# Substitutions in a nanobody against a VOC family protein

The target is a VOC family protein from Actinomycetota.

Target sequence: MVSFIKSVTFDCREPLRVAAFWAEALGSNVDEDSTPNRAWVEAAGWGGPSLWFIRVPEGKVAKNRQHFDLRPTSNAAEEVRRLVALGARVIQEGGGLVVMADPEGNEFCVE

Starting nanobody, numbered sequentially along the chain: QVQLVEYGGGSVQAGGYLRLSCVASGSNFRKYRFGWYRQAPGKERELVASINSGGRPNYADSVKGRFTISRDNAKNTVYLQMNSLKPEDTAVYYCAARDVFDHIKVYWGQGTQVTVSS

Predicted starting complex, target first:
Amino acid sequence: MVSFIKSVTFDCREPLRVAAFWAEALGSNVDEDSTPNRAWVEAAGWGGPSLWFIRVPEGKVAKNRQHFDLRPTSNAAEEVRRLVALGARVIQEGGGLVVMADPEGNEFCVE
Amino acid sequence: QVQLVEYGGGSVQAGGYLRLSCVASGSNFRKYRFGWYRQAPGKERELVASINSGGRPNYADSVKGRFTISRDNAKNTVYLQMNSLKPEDTAVYYCAARDVFDHIKVYWGQGTQVTVSS
Repeated sequence: MVSFIKSVTFDCREPLRVAAFWAEALGSNVDEDSTPNRAWVEAAGWGGPSLWFIRVPEGKVAKNRQHFDLRPTSNAAEEVRRLVALGARVIQEGGGLVVMADPEGNEFCVE
Repeated sequence: QVQLVEYGGGSVQAGGYLRLSCVASGSNFRKYRFGWYRQAPGKERELVASINSGGRPNYADSVKGRFTISRDNAKNTVYLQMNSLKPEDTAVYYCAARDVFDHIKVYWGQGTQVTVSS
């Protein structure tokens, strides 16, 4: 018996804003008990970890040392456009992947 | 903690229709996501459809376009509408629930038999 990743927690300035982005990105929803100081996105699909967003006073000052790799269920270029429309931005493209940032600058890859 | 009871199983001819219900009790229905599994004799139990707390469904390829999962929060009930049934859909169908925050534990119903004759 081993452990499972139950949740992934983001420190953020605006939990509801970041939670709304990730809920739409992953086809999930922001939990109804979320507040401006603490927000939750339920696990996407049947399994997998929930996302938790905790308000902190400090902003991001350096590149994150962990990131998600998202696998689109369809065309990757269309997925990148969809994520930009939701509030992400493209940082870098190349080598079969796109590096993006969420609304608070947290890096992730689409591949 | 959450208790699940399935209804609506039975026998039907190929091309027919059935609707399964799963009534949940003993916990806050809105804090769960639900799935329907099936298990045919000699096979492993497989997830055929799931629905999150906000009502977004997902389907296995083998049932896409034929099965529809839904939830009614007022009645604490999850449904599986099964259209265009095939003999390969014959199985015991199980309702399953997972807490929206703690995906580790799965709560199971007792199952209901669906038999599709050719």

All structures and outcomes here are computed, not measured, with each substitution's effect inferred from a prediction of the interface.

## Step 1: G35R

The binder's G35, in CDR1, only grazes W46, a tryptophan in a target loop. With arginine there, predicted binding is much weaker than for the starting design, which remains the incumbent. The variant cannot be placed reliably on the target. A long, charged side chain probably crowds the space W46 occupies.

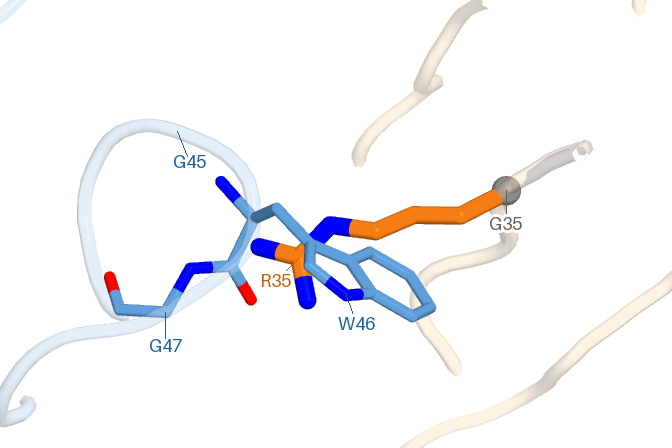
G35R laid onto the earlier design's pose near target G45, W46 and G47, with the old side chain gray, the new one orange and target residues blue. Dashes in these pictures mark polar contacts in a single prediction; the description keeps to bonds found in a majority of the models.

## Step 2: D102L

D102, in the binder's CDR3, makes no consistent contact with the target. Changing it to leucine is computed to be unfavorable. Leucine finds no partner either, and neighboring H103 loses its contacts with target G48 and P49, suggesting an indirect effect on the loop's shape.

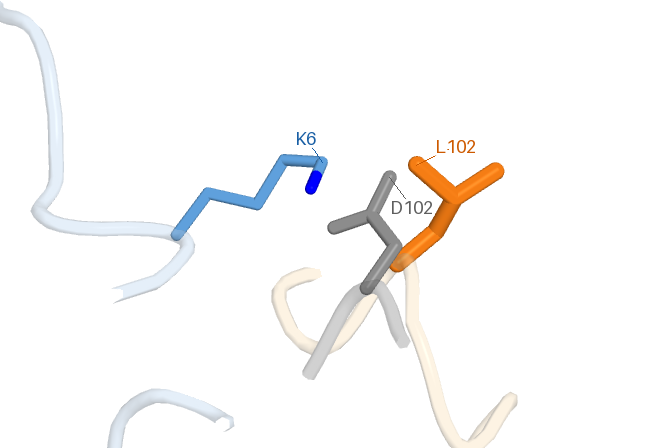
D102L beside target K6.

## Step 3: F34M, G54S and A97Y

All three binder positions lie at the margins of contact: F34 and A97 brush target W46, and G54 brushes target N29. The combination ranks far worse than the incumbent. No dependable complex emerges, and the loss cannot be assigned to any one substitution.

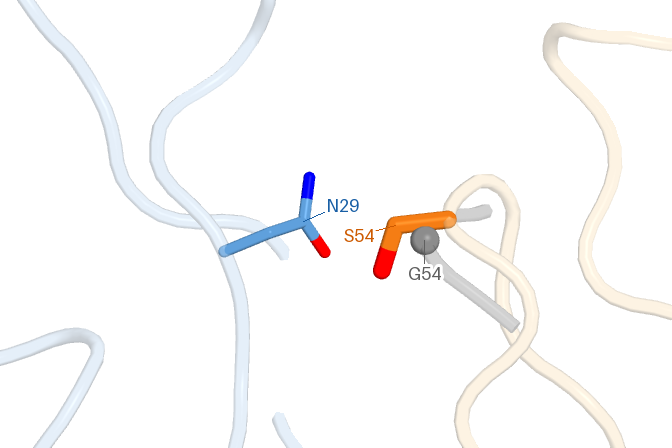
G54S beside target N29.

## Step 4: S50D

The binder's S50, in CDR2, rests against target W46. Aspartate here is predicted to weaken binding. The binding geometry becomes uncertain, plausibly because a charge is costly to bury beside an aromatic ring.

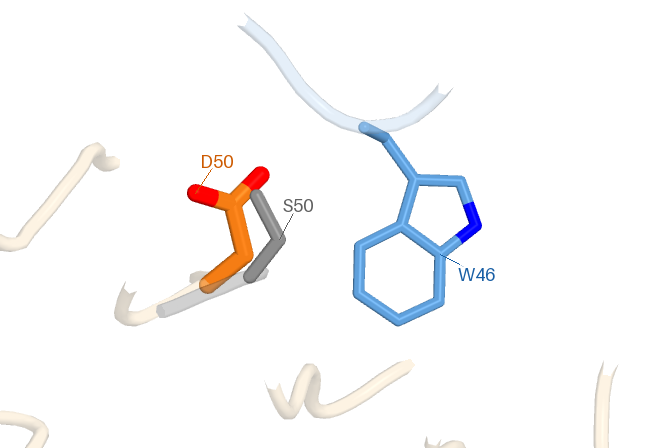
S50D beside target W46.

## Step 5: S53R

In CDR2, the binder's S53 hydrogen-bonds to target N29 and E42, also reaching E42 through its backbone. The arginine variant ranks far worse, and the prediction settles on no clear arrangement. Although the nearby acids might seem to invite a positive charge, the site probably needs a short polar side chain.

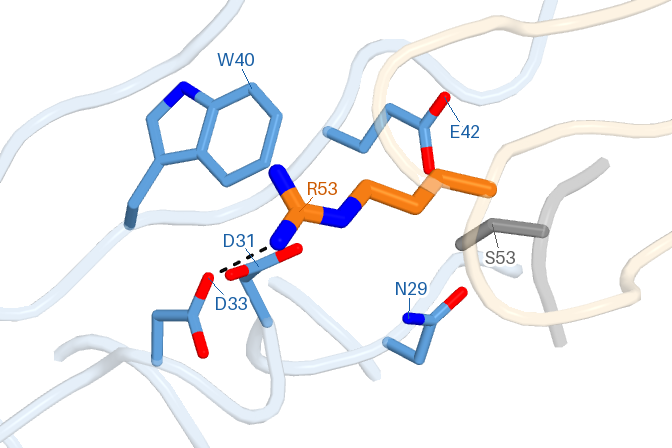
S53R among target N29, D31, D33, W40 and E42.

## Step 6: R56Y, A97I and I104M

The binder's R56 lies against target G27 and hydrogen-bonds to its backbone, A97 skims target W46, and I104 touches target F4. Predicted binding is much weaker with all three replaced. With no trustworthy placement to inspect, their effects cannot be separated.

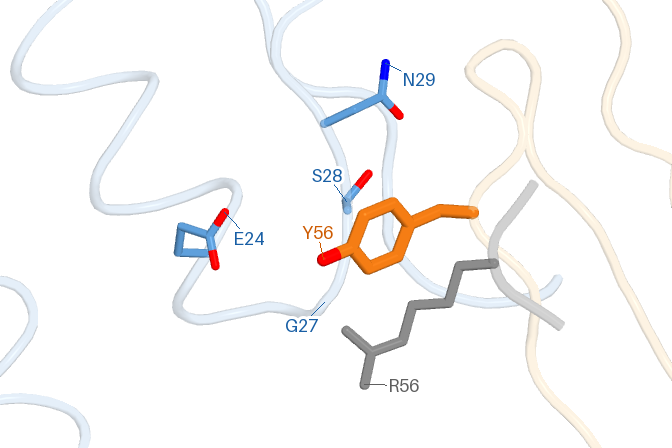
R56Y near target E24, G27, S28 and N29.

## Step 7: R33V, N58E and H103Q

The binder's R33 leans on target W46 and hydrogen-bonds to the backbone of A43 and W46, while N58 has no regular partner. Binder H103 bonds to the target backbone at I5 and G48 and touches K6, G48 and P49. Together, the substitutions are predicted to strengthen binding, and all three enter the new incumbent.

V33 keeps the W46 contact, E58 grazes target G45 and W46, and Q103 sits against target F4 and G48. Binder K31 gives up its salt bridge to target D33 and gains bridges to E32 and E42. Binder N52 shifts its hydrogen bond from target N29 to the A44 backbone, and S53 loses its backbone bond to target E42. The interface may simply seat better, but no single substitution can take the credit.

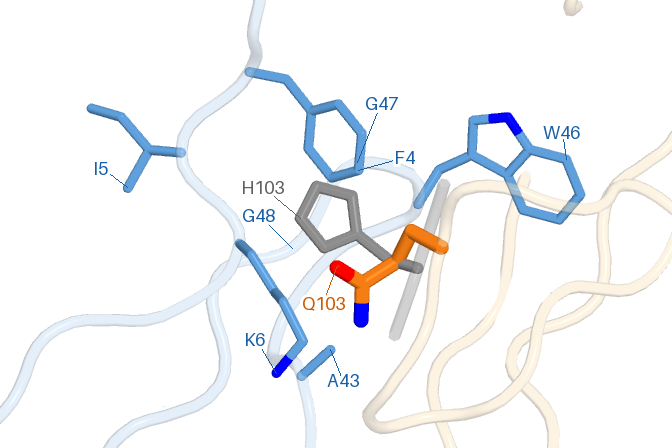
H103Q with target F4, I5, K6, A43, W46, G47 and G48.

## Step 8: G54R

The binder's G54, in CDR2, lightly touches the target loop at G27, S28 and N29. With arginine, predicted binding is stronger, and G54R is carried forward.

R54 stretches along that loop, hydrogen-bonds to the S28 backbone and forms a salt bridge with E24 on a target helix. Its reach and charge likely outweigh the loss of binder S53's backbone bond to N29 and Q103's packing against target G48. The serine tried here in step 3 offered neither.

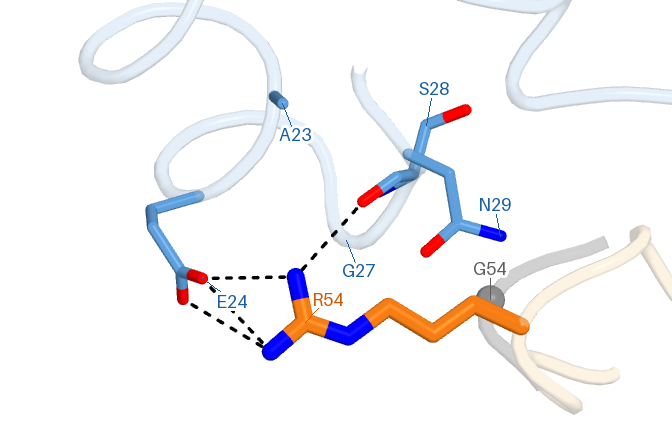
G54R with target A23, E24, G27, S28 and N29.

## Step 9: S50T

Binder S50 still lies against target W46. Threonine ranks about the same, so the incumbent keeps serine. The W46 contact persists, and the contrast with aspartate suggests that this position accepts an extra methyl group more readily than a negative charge.

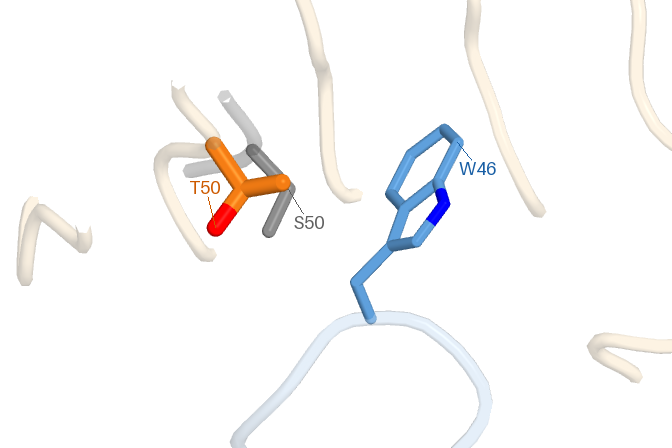
S50T beside target W46.

## Step 10: G35Y

Tyrosine replaces the binder's G35, which has only a faint contact with target W46. The change is computed to be highly unfavorable and leaves no reliable bound structure. Since aromatic tyrosine fares as poorly as charged arginine, bulk is the likely problem.

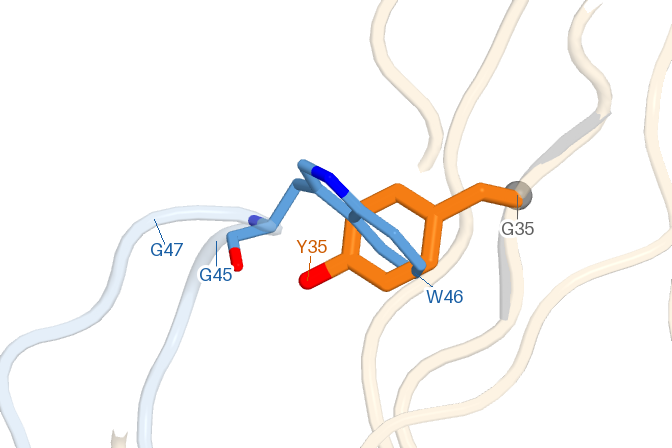
G35Y laid onto the earlier design's pose near target G45, W46 and G47.

## Step 11: V33P

The binder's V33, in CDR1, presses against target W46. Proline at this position ranks worse. It still meets W46, but binder V100 loses its hold on target E42 and A43, and K31 trades its salt bridge with target E42 for one with D33. Proline's constrained backbone may displace the surrounding loops.

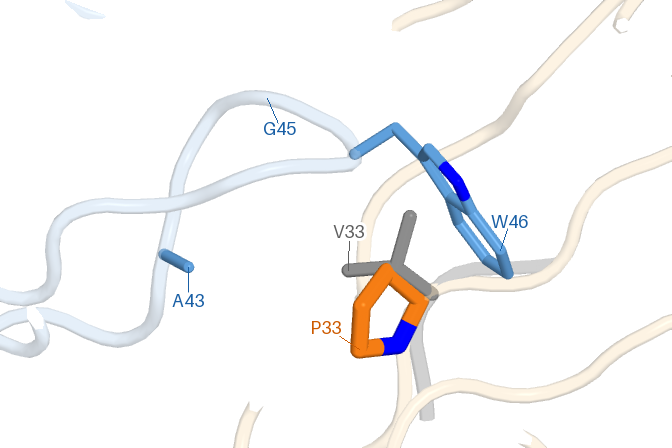
V33P near target A43, G45 and W46.

## Step 12: V100I

In CDR3, binder V100 rests on target E42 and shares a backbone-to-backbone hydrogen bond with target A43. Isoleucine is predicted to weaken binding sharply. Both interactions survive, but binder K31 loses its salt bridge to E42. The extra carbon may disturb that pairing, though the contacts hardly explain so large a drop.

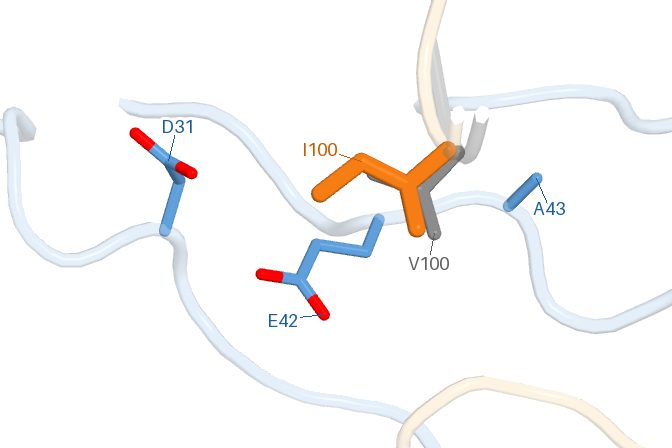
V100I near target D31, E42 and A43.

## Step 13: I104W

The binder's I104 makes a hydrophobic contact with target F4. Tryptophan leaves predicted binding essentially unchanged and is not adopted. It also lies against F4, and binder Q103 regains its packing with target G48. There seems to be room for a larger group, but little reward.

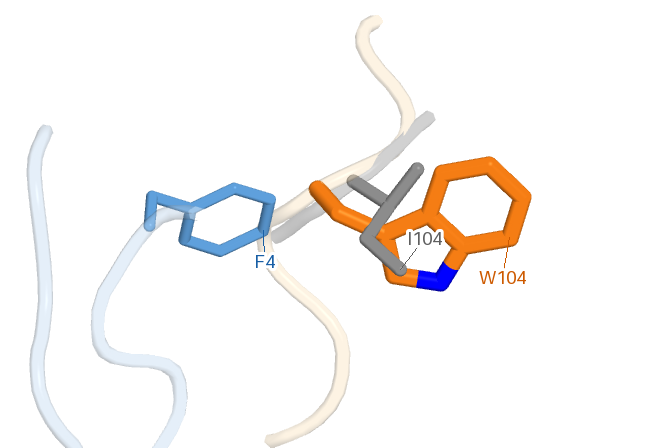
I104W beside target F4.

## Step 14: F34P

F34, in the binder's CDR1, has only marginal contact with target W46. Predicted binding is far weaker with proline. The slight W46 contact remains, while binder R30 gains a salt bridge to target E32 and E58 a hydrogen bond to the W46 backbone. These gains do not explain the result. This position usually faces a nanobody's core, so proline may undermine the fold.

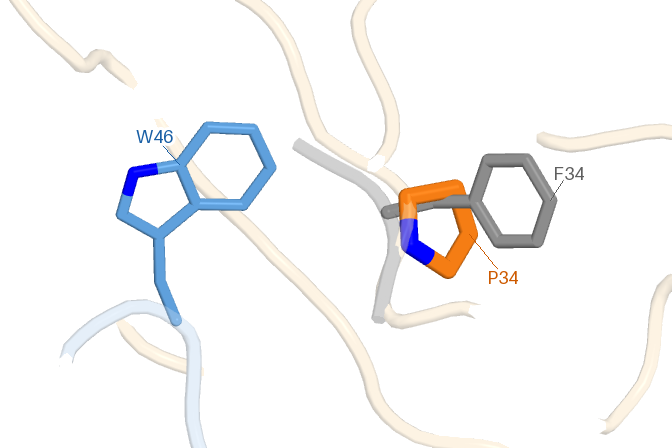
F34P near target W46.

## Step 15: K31Y

The binder's K31 forms salt bridges with target D31, E32 and E42. Swapping it for tyrosine is computed to be strongly unfavorable. Y31 manages only a hydrogen bond to E32, and binder R56 loses its bond to the target's L26 backbone. A neutral ring presumably cannot replace a positive charge among these acids.

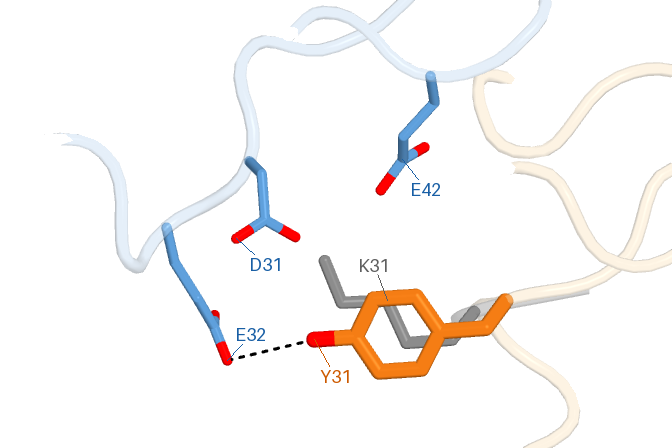
K31Y among target D31, E32 and E42.

## Step 16: F34L, G35L and V100I

Binder F34 and G35 skirt target W46, while V100 contacts target E42 and A43. The triple variant ranks far worse, with no well-defined complex. V100I was already costly alone, and leucine at 35 may add crowding, but the individual shares are unknown.

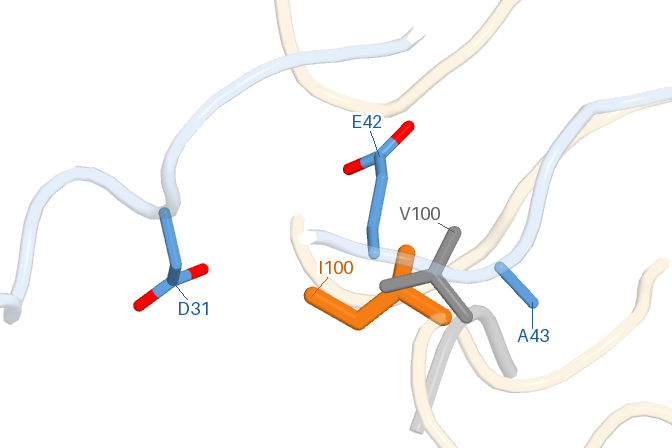
V100I near target D31, E42 and A43.

## Step 17: V106T

The binder's V106, in CDR3, sits against target W46. Threonine is predicted to strengthen binding and joins the incumbent. T106 preserves that contact, and binder F101 switches from packing against the target's S50, in a strand, to hydrogen-bonding with it through its own backbone. Threonine keeps valine's branched shape while adding a hydroxyl, which may let CDR3 settle differently.

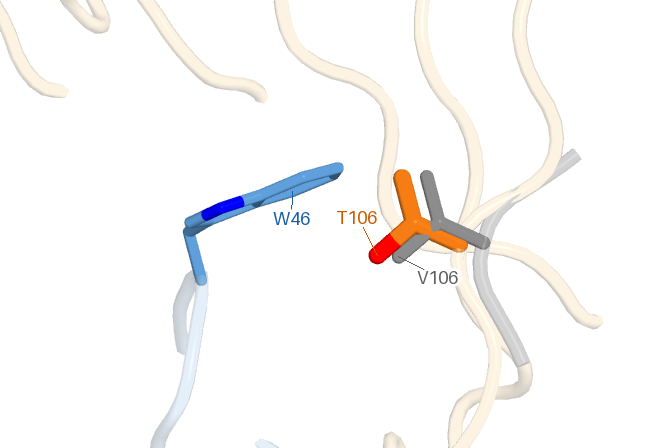
V106T beside target W46.

## What this target wants from a binder

The best design overall carries R33V, G54R, N58E, H103Q and V106T. It ranks far better than the start, and its interface is predicted with confidence.

Final sequence: QVQLVEYGGGSVQAGGYLRLSCVASGSNFRKYVFGWYRQAPGKERELVASINSRGRPEYADSVKGRFTISRDNAKNTVYLQMNSLKPEDTAVYYCAARDVFDQIKTYWGQGTQVTVSS

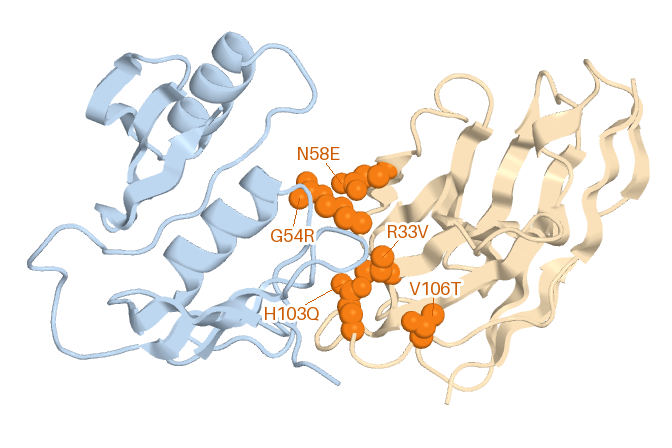
The whole final complex, with the target pale blue, the binder pale orange and side chains that differ from the start as orange spheres.

The predictions favor a close-fitting pocket for target W46, lined by binder V33, Y37, L47, S50, A96, R98 and T106, with Y37 supplying a hydrogen bond. Glycine at binder position 35 appears to leave the necessary room, and position 50 suits a small, neutral side chain.

They also favor positive charge that can reach the target's acids: binder K31 for D31, E32 and E42, and binder R54 for E24. Between these, the binder's short, polar S53 bonds to target N29 and E42.

In CDR3, valine is preferred to isoleucine at 100, F101 covers target D31, W40 and E42, and Q103 bonds to the backbone of the target's W46 loop. Position 104 accepts either isoleucine or tryptophan against target F4.

On the binder, the predictions argue against bulk at 35, proline at 33 or 34, aspartate at 50, arginine at 53, leucine at 102 and giving up the charge at 31.